Researcher: The target is an EthD domain-containing protein from Rachicladosporium.

Target sequence: MTNLELKDPKVSAPNSSSDGKIGQGLLKRRAGTSHEAFRQYYIEHHGPVALPWCFAMNVKYYAQIHKPLRWANDAVREKYSQTTDLEQWDAVAKMLFPINFDFAEWFASSSVGKRYFQDVILPDERRFLLSNAMEHLQGVDAGSVVGDRVVLIADGKAAVDFQQWEKLFDATE

Starting nanobody, numbered sequentially like the target: QVQLVESGGGLVQAGGSLRLSCAASGFPFPIPRMAWYRQAPGKEREWVAAIRSIGGTTKYADSVKGRFTISRDNAKNTVYLQMNSLKPEDTAVYYCYVDTFFQYWGQGTQVTVSA

Predicted starting complex, target first:
């Protein structure tokens, strides 16, 4: 089964589906990092690092979309034509959250989630993403970008080994 | 909770100026991108201007380039839109927009430019 054929949540409106709320954002690599090094690190290290955090948020689908990146169709390209040069971006993170998920409320109320982000996620992002969280991220509509898709969570289950990070998350207080 | 509160709208004569403000609160991280959109009656919401990150790059729609200036005060988590040389076609509800991994919209502020 290929990740491209059967894995995307159905999009019924920008950033939503019948199964939940979709977060989708463009990511930019750290300066001085090759495309190959970025891709390998994001897939093989940061992906697994993020999984316990994603499960704590009840994420049911998590995919990375890698270069070559293209707009999904002419209408999407027209919509973003004045705001976004896709060639300046390196990957897309796409996640399906519960329908009423509110990240700010979850983050404020989850001491474990907050601690794991500060101690594990953020330092790991700084190893491969451009600067701190400010310049490396831009939101885009669900389904707007096509590329080489790598699925890390499908149907609420991990598609990769993340046991090391699960143990670390469980030990975080 | 996350709130985006626009202010500064109103009625102004063509050729005049207005300064819009949008105060953002309740975000747990620094906001990577803030933008203004507008919607005239019966039309689709359209992008106007955006500003990225600390010290950030600005971009403008062709229809406002040279007349509008976007800026932000990171200490106040506030974005501004200075609108000069206003035209009747600038009449719209102006919406503050923040995208992170999710998209957030303000309630809007009305700008009316009379001939």
């Amino acid at each position: 089964m290929t990740n491209l054929e059967l894995k995307d949540p159905k999009v019924s409106a920008p950033n939503s589906s019948s199964d939940g709320k979709i977060g989708q954002g463009l990511l930019k690599r750290r300066a001085g990092t090759s495309h190959e090094a970025f891709r390998q690190y994001y897939i093989e290290h940061h992906g697994p690092v993020a999984l316990p955090w994603c499960f704590a948020m009840n994420v049911k689908y998590y995919a990375q979309i890698h270069k070559p990146l293209r707009w999904a169709n002419d209408a999407v390209r027209e919509k973003y034509s004045q705001t976004t040069d896709l060639e300046q971006w390196d990957a897309v993170a796409k996640m399906l959250f519960p329908i009423n998920f509110d990240f700010a409320e979850w983050f404020a109320s989850s001491s474990v989630g907050k601690r794991y982000f500060q101690d594990v996620i953020l330092p790991d992002e700084r190893r491969f993403l451009l600067s701190n969280a400010m310049e490396h991220l831009q939101g885009v509509d669900a389904g707007s970008v096509v590329g080489d898709r790598v699925v890390l969570i499908a149907d609420g289950k991990a598609a990769v080994d993340f046991q090391q990070w699960e143990k670390l998350f469980d030990a975080t207080e | 909770q996350v709130q985006l509160v626009e202010s500064g709208g109103g009625l102004v004569q063509a050729g005049g100026s207005l300064r819009l403000s949008c105060a953002a609160s309740g975000f747990p991280f620094p906001i990577p991108r803030m933008a203004w959109y507008r919607q005239a009656p019966g039309k689709e919401r359209e992008w106007v201007a955006a500003i990225r990150s600390i010290g950030g790059t600005t971009k403008y729609a062709d229809s406002v380039k040279g007349r509008f200036t976007i800026s932000r005060d990171n200490a106040k988590n506030t974005v501004y839109l200075q609108m000069n040389s206003l035209k009747p076609e600038d009449t719209a509800v102006y919406y503050c927009y923040v995208d992170t991994f999710f998209q957030y919209w303000g309630q809007g502020t009305q700008v009316t430019v009379s001939a």

Modeller: All structures and effects on binding discussed here are computed, not measured.

Researcher: What does F102M in the binder's CDR3 do?

Modeller: It ranks lower than the start. The phenylalanine lies against target K21, G23, F97, F101 and F103, whereas methionine reaches only K21 and F97. Binder F29 also loses target F107 and F117. A flexible chain probably fills this aromatic patch less well than a ring.

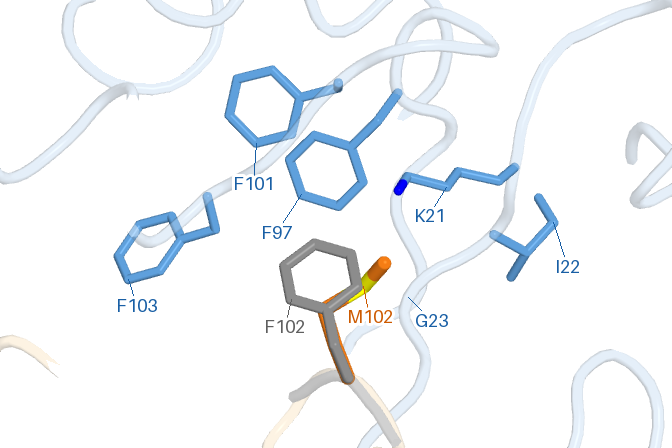
F102M near target K21, F97, F101 and F103, with the old side chain gray, the new one orange and target residues blue. The close-ups each come from a single predicted structure, whose polar contacts are dashed; the text goes by what most predictions agree on, which may be fewer bonds.

Researcher: And its neighbour, F101S?

Modeller: That is predicted to be strongly deleterious. The binder's ring covers target G23, Q24, G25, A93, M95 and F97, a largely nonpolar surface where glycines leave room for bulk. Serine is presumably too small and polar, and the variant has no reliable placement on the target.

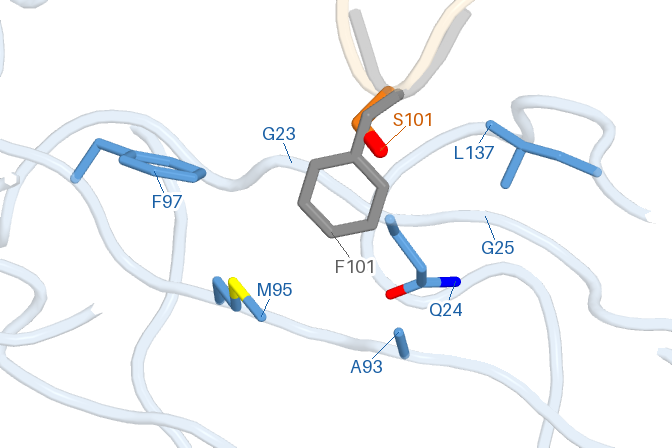
F101S with target G23, G25, M95 and F97.

Researcher: How does Q103D, also in CDR3, fare?

Modeller: It ranks far lower. Glutamine hydrogen-bonds to target N15 and D141. Aspartate loses both bonds and puts a negative charge beside D141, which likely repels it. The binder's CDR1 also loses contacts with target F103, F107 and F117.

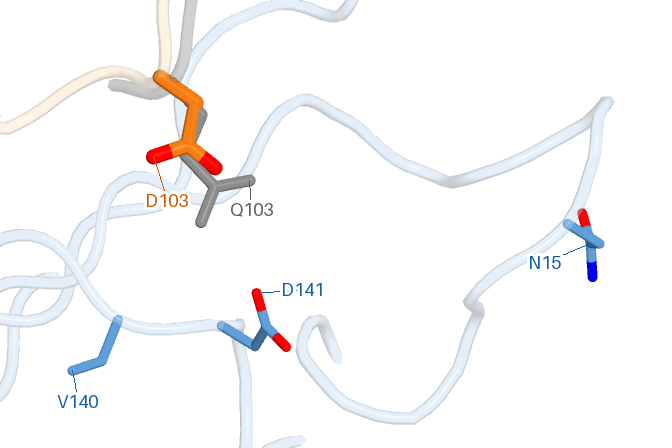
Q103D with target N15, V140 and D141.

Researcher: What about R33V in CDR1?

Modeller: It is expected to hurt badly. Arginine rests against target Q138, and with valine the modelled complex becomes uncertain. Reach may matter, though that contact alone hardly explains so large a drop.

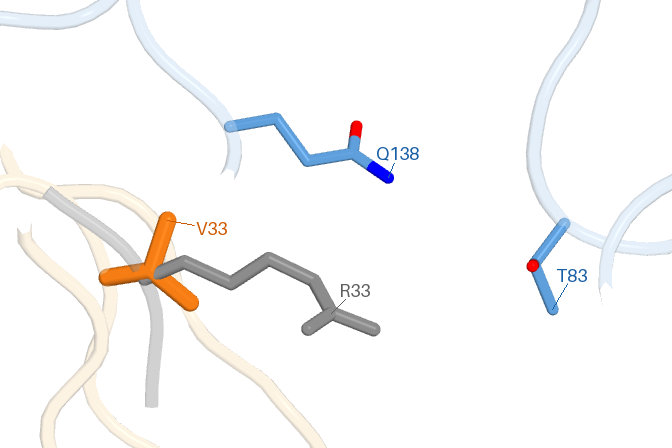
R33V with target T83 and Q138.

Researcher: And K59H in CDR2?

Modeller: This variant is expected to be a weaker binder. Lysine hydrogen-bonds to the backbone of target T83, while the shorter histidine merely touches that residue. Binder D62 gains a hydrogen bond to target Q82, apparently without compensating.

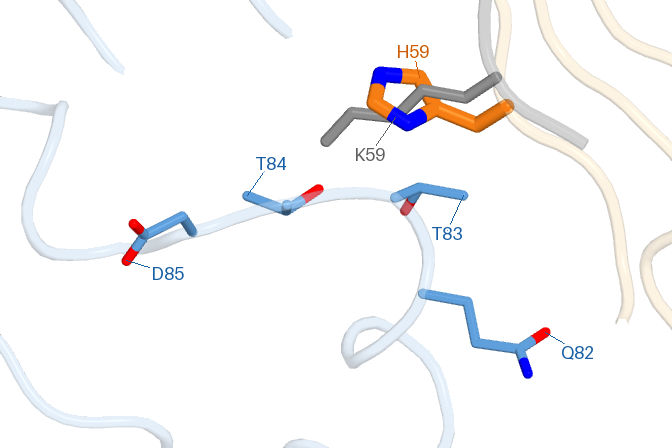
K59H with target Q82, T83 and D85.

Researcher: What happens with P28T in CDR1?

Modeller: It ranks far higher and becomes the running best. Proline touches target F103, A104 and F107, and threonine keeps the two phenylalanines. In CDR3, binder D99 gains target Q138, binder Q103 gains V140, and binder F102 gains I22 while losing target F103. Removing proline's backbone constraint may let the loops settle better.

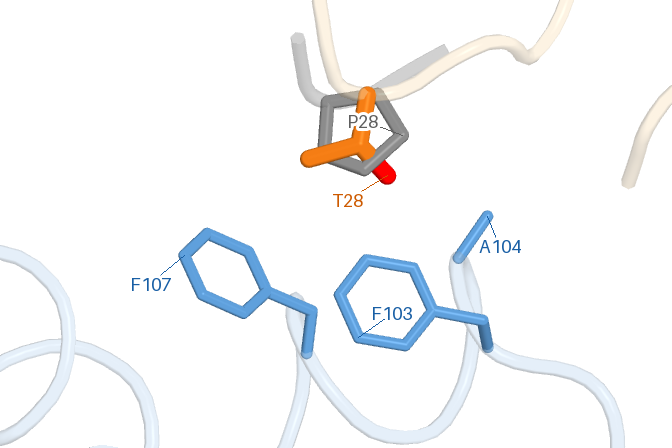
P28T with target F103, A104 and F107.

Researcher: What does adding G56L in CDR2 do?

Modeller: It is predicted to be beneficial, making P28T+G56L the running best. Neither glycine nor leucine touches the target consistently. Binder F101 loses a backbone hydrogen bond to target Q24, and binder F102 loses I22, so the contacts don't explain the gain.

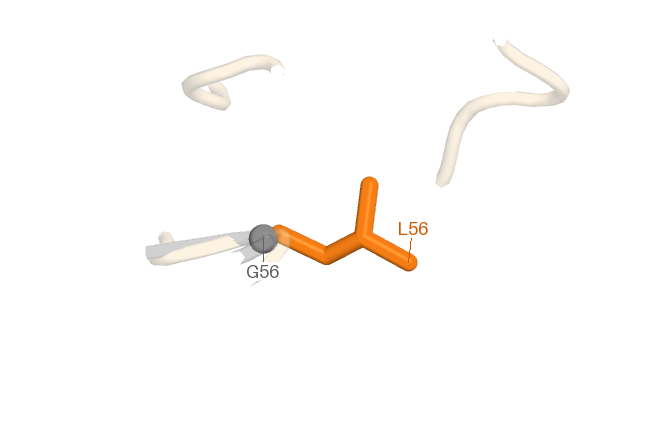
G56L, with no target residue close enough to be drawn.

Researcher: How does Q103Y compare with that design?

Modeller: It ranks much lower. Here the binder's glutamine lies along target G139 and V140 and hydrogen-bonds to D141. Tyrosine leaves no dependable binding arrangement, perhaps because its rigid ring cannot fit where the slim amide does.

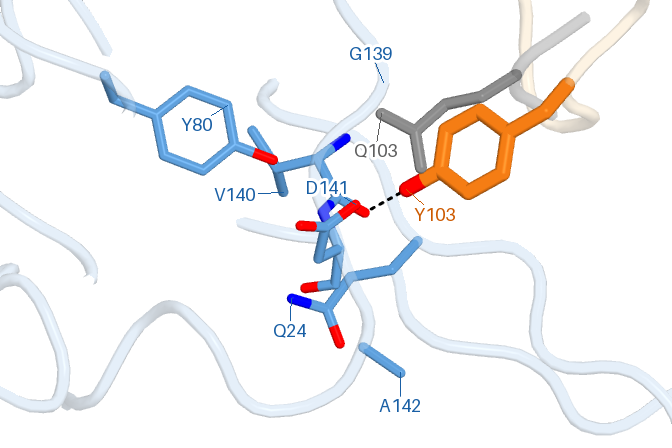
Q103Y with target G139, V140 and D141.

Researcher: And D99T in CDR3?

Modeller: It is expected to hurt. Aspartate sits against target Q138 and G139 and hydrogen-bonds to the G139 backbone. Threonine retains the bond but loses the packing. Binder R33 gains contact with target W89 and a bond to the E135 backbone, but also approaches the positive target K28, which may be unfavorable.

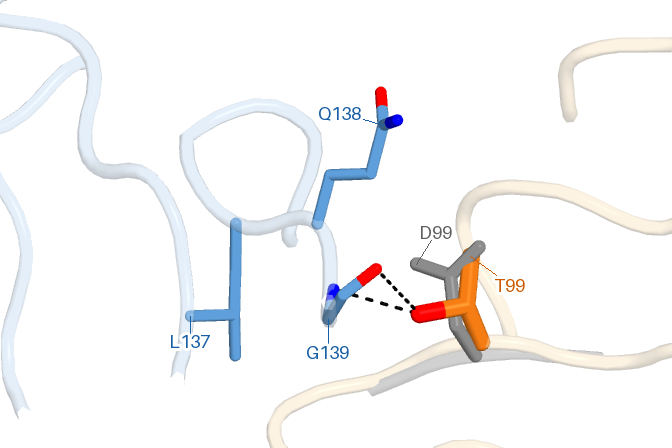
D99T with target L137, Q138 and G139.

Researcher: What about D99L?

Modeller: The prediction is strongly deleterious. Leucine touches target G139 but loses Q138 and the hydrogen bond, suggesting that this spot needs a polar group. Binder R33 gains a salt bridge to target E135, yet binder F29, P32 and Q103 lose M134, E135 and G139, respectively.

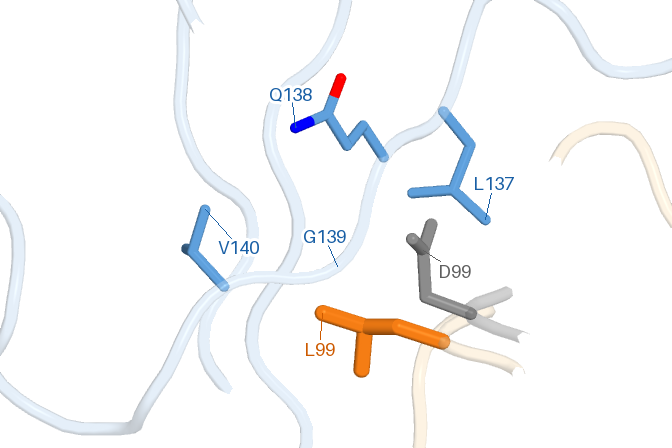
D99L with target Q138, G139 and V140.

Researcher: How does I54R in CDR2 do?

Modeller: It is expected to be a much weaker binder. Isoleucine nestles against target N132, A133 and E135. Arginine keeps only A133 and forms no salt bridge with E135. Binder R52 gains bonds to the target backbone at M134 and L137, while CDR1 contacts rearrange and several disappear. A compact nonpolar side chain seems to suit this loop better.

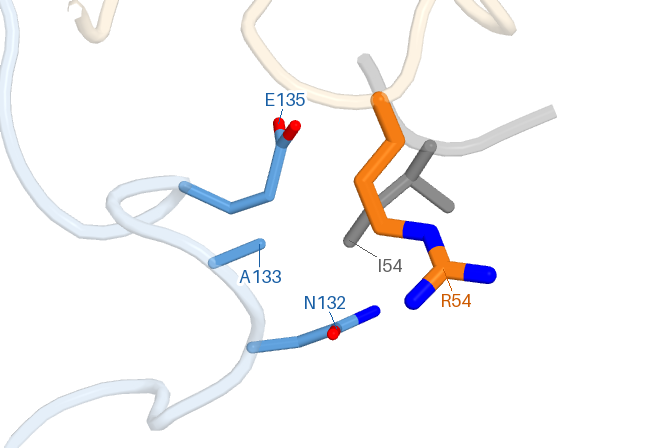
I54R with target N132, A133 and E135.

Researcher: And F102R?

Modeller: It ranks far below the running best. The binder's phenylalanine contacts target K21, G23, F97 and F101, and with arginine the binder's position is uncertain. A positive charge is probably unwelcome among aromatic rings and beside a lysine.

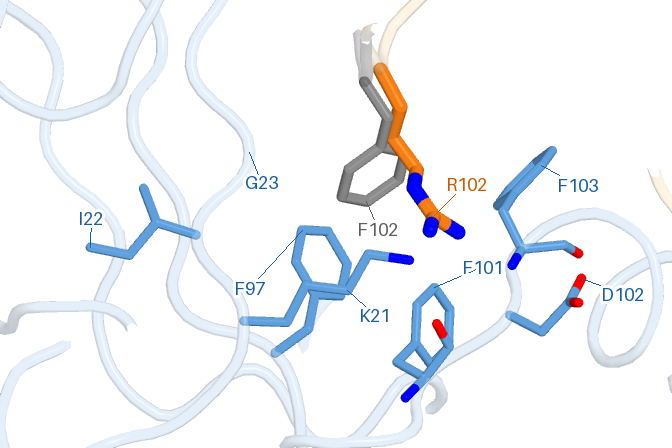
F102R laid onto the earlier design's pose, with target K21, F97, F101 and F103.

Researcher: What about F102Y?

Modeller: That is expected to hurt greatly. Tyrosine only adds a hydroxyl to the ring lying against target F97 and F101, yet no convincing complex emerges. The patch may lack room or a hydrogen-bond partner for it.

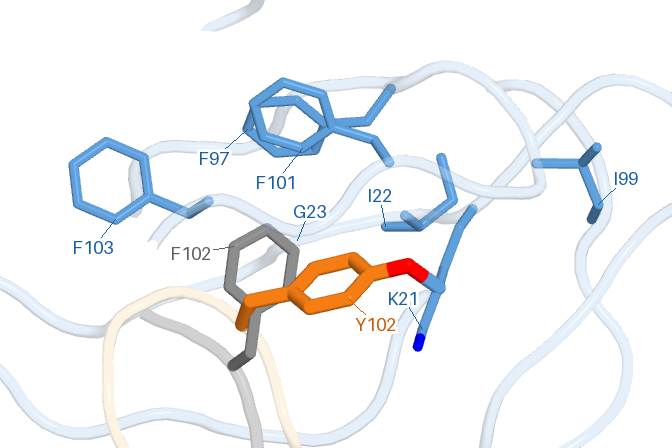
F102Y with target K21, F97, I99 and F101.

Researcher: What does R52S in CDR2 do?

Modeller: It ranks far lower. Arginine forms a salt bridge with target E135, which serine replaces with a hydrogen bond. Binder F102 regains target F103, but binder T28, F29 and P32 lose target F103, M134 and E135, respectively. The charge pair may help hold CDR1 in place too.

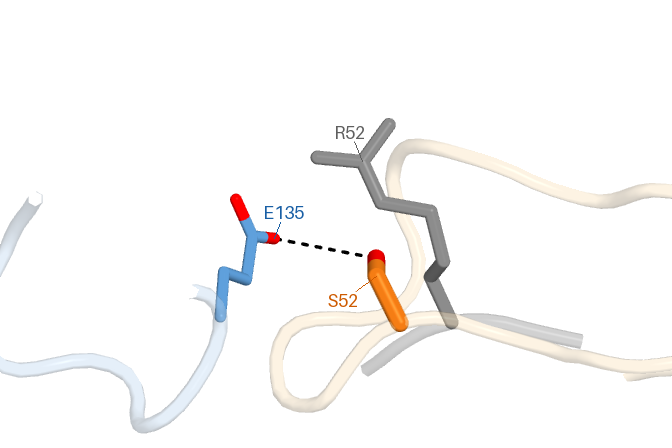
R52S with target E135.

Researcher: And D99Y?

Modeller: A large loss is predicted. Tyrosine touches target Q138 but gives up G139, and binder T100 loses its own backbone hydrogen bond to G139. Binder F101 regains its bond to target Q24 and binder F102 regains I22. The bulky ring probably pushes CDR3 off the strand carrying G139.

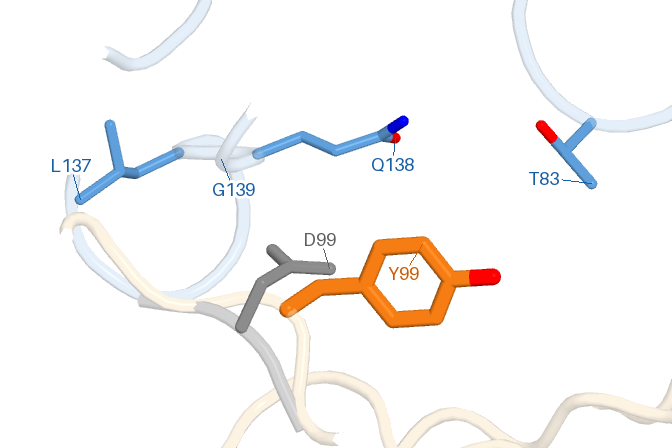
D99Y with target L137, Q138 and G139.

Researcher: How does F101N fare?

Modeller: It is predicted to be highly deleterious. The binder's ring spans target G23, Q24, G25, A93, M95, F97 and, in this design, L137. Asparagine, like serine, yields no trustworthy complex, again suggesting a need for nonpolar bulk.

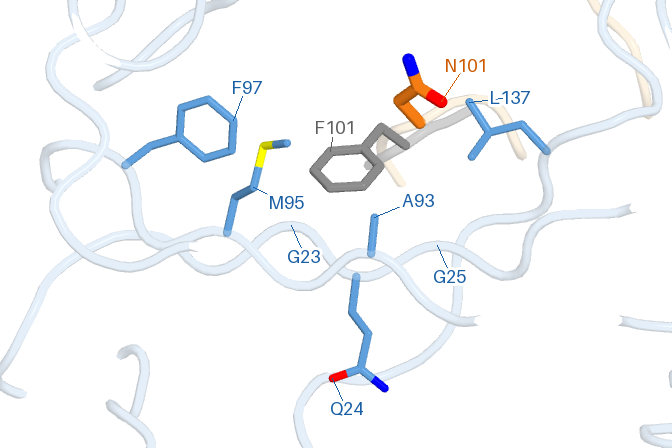
F101N laid onto the earlier design's pose, with target G23, M95, F97 and L137.

Researcher: Which design is best overall?

Modeller: P28T+G56L, which ranks far higher than the start and has a confidently predicted interface.

Final sequence: QVQLVESGGGLVQAGGSLRLSCAASGFTFPIPRMAWYRQAPGKEREWVAAIRSIGLTTKYADSVKGRFTISRDNAKNTVYLQMNSLKPEDTAVYYCYVDTFFQYWGQGTQVTVSA

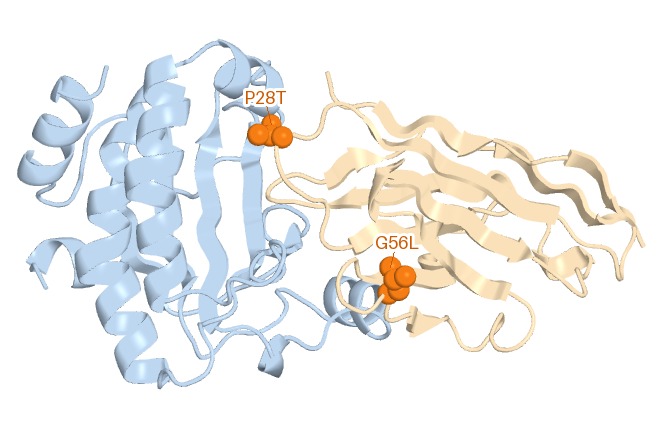
The final complex, with the target pale blue, the binder pale orange and the P28T and G56L side chains as orange spheres.

Researcher: What does this target want from a binder?

Modeller: The predictions favor two phenylalanines in the binder's CDR3: F101 over the target strands around G23 and M95, and F102 beside target F97 and F101. Next to them, they favor polar contacts along target G139 to D141, made by the binder's D99, T100 backbone and slim, neutral Q103.

Around that core, they favor long, positive binder side chains: R33 by target Q138, R52 paired with E135, and lysine over histidine at 59. Compact I54 suits the target loop at N132 to E135. Threonine is preferred to proline at binder 28, beside target F103 and F107, and leucine to glycine at 56, for unclear reasons. Binder F29, P32 and W47 also make contacts but are untested.

The predictions argue against small polar residues at binder 101, methionine, arginine or even tyrosine at 102, an acid or bulky ring at 103, and losing the bonds to target G139. New contacts elsewhere do not appear to make up for disturbing these positions.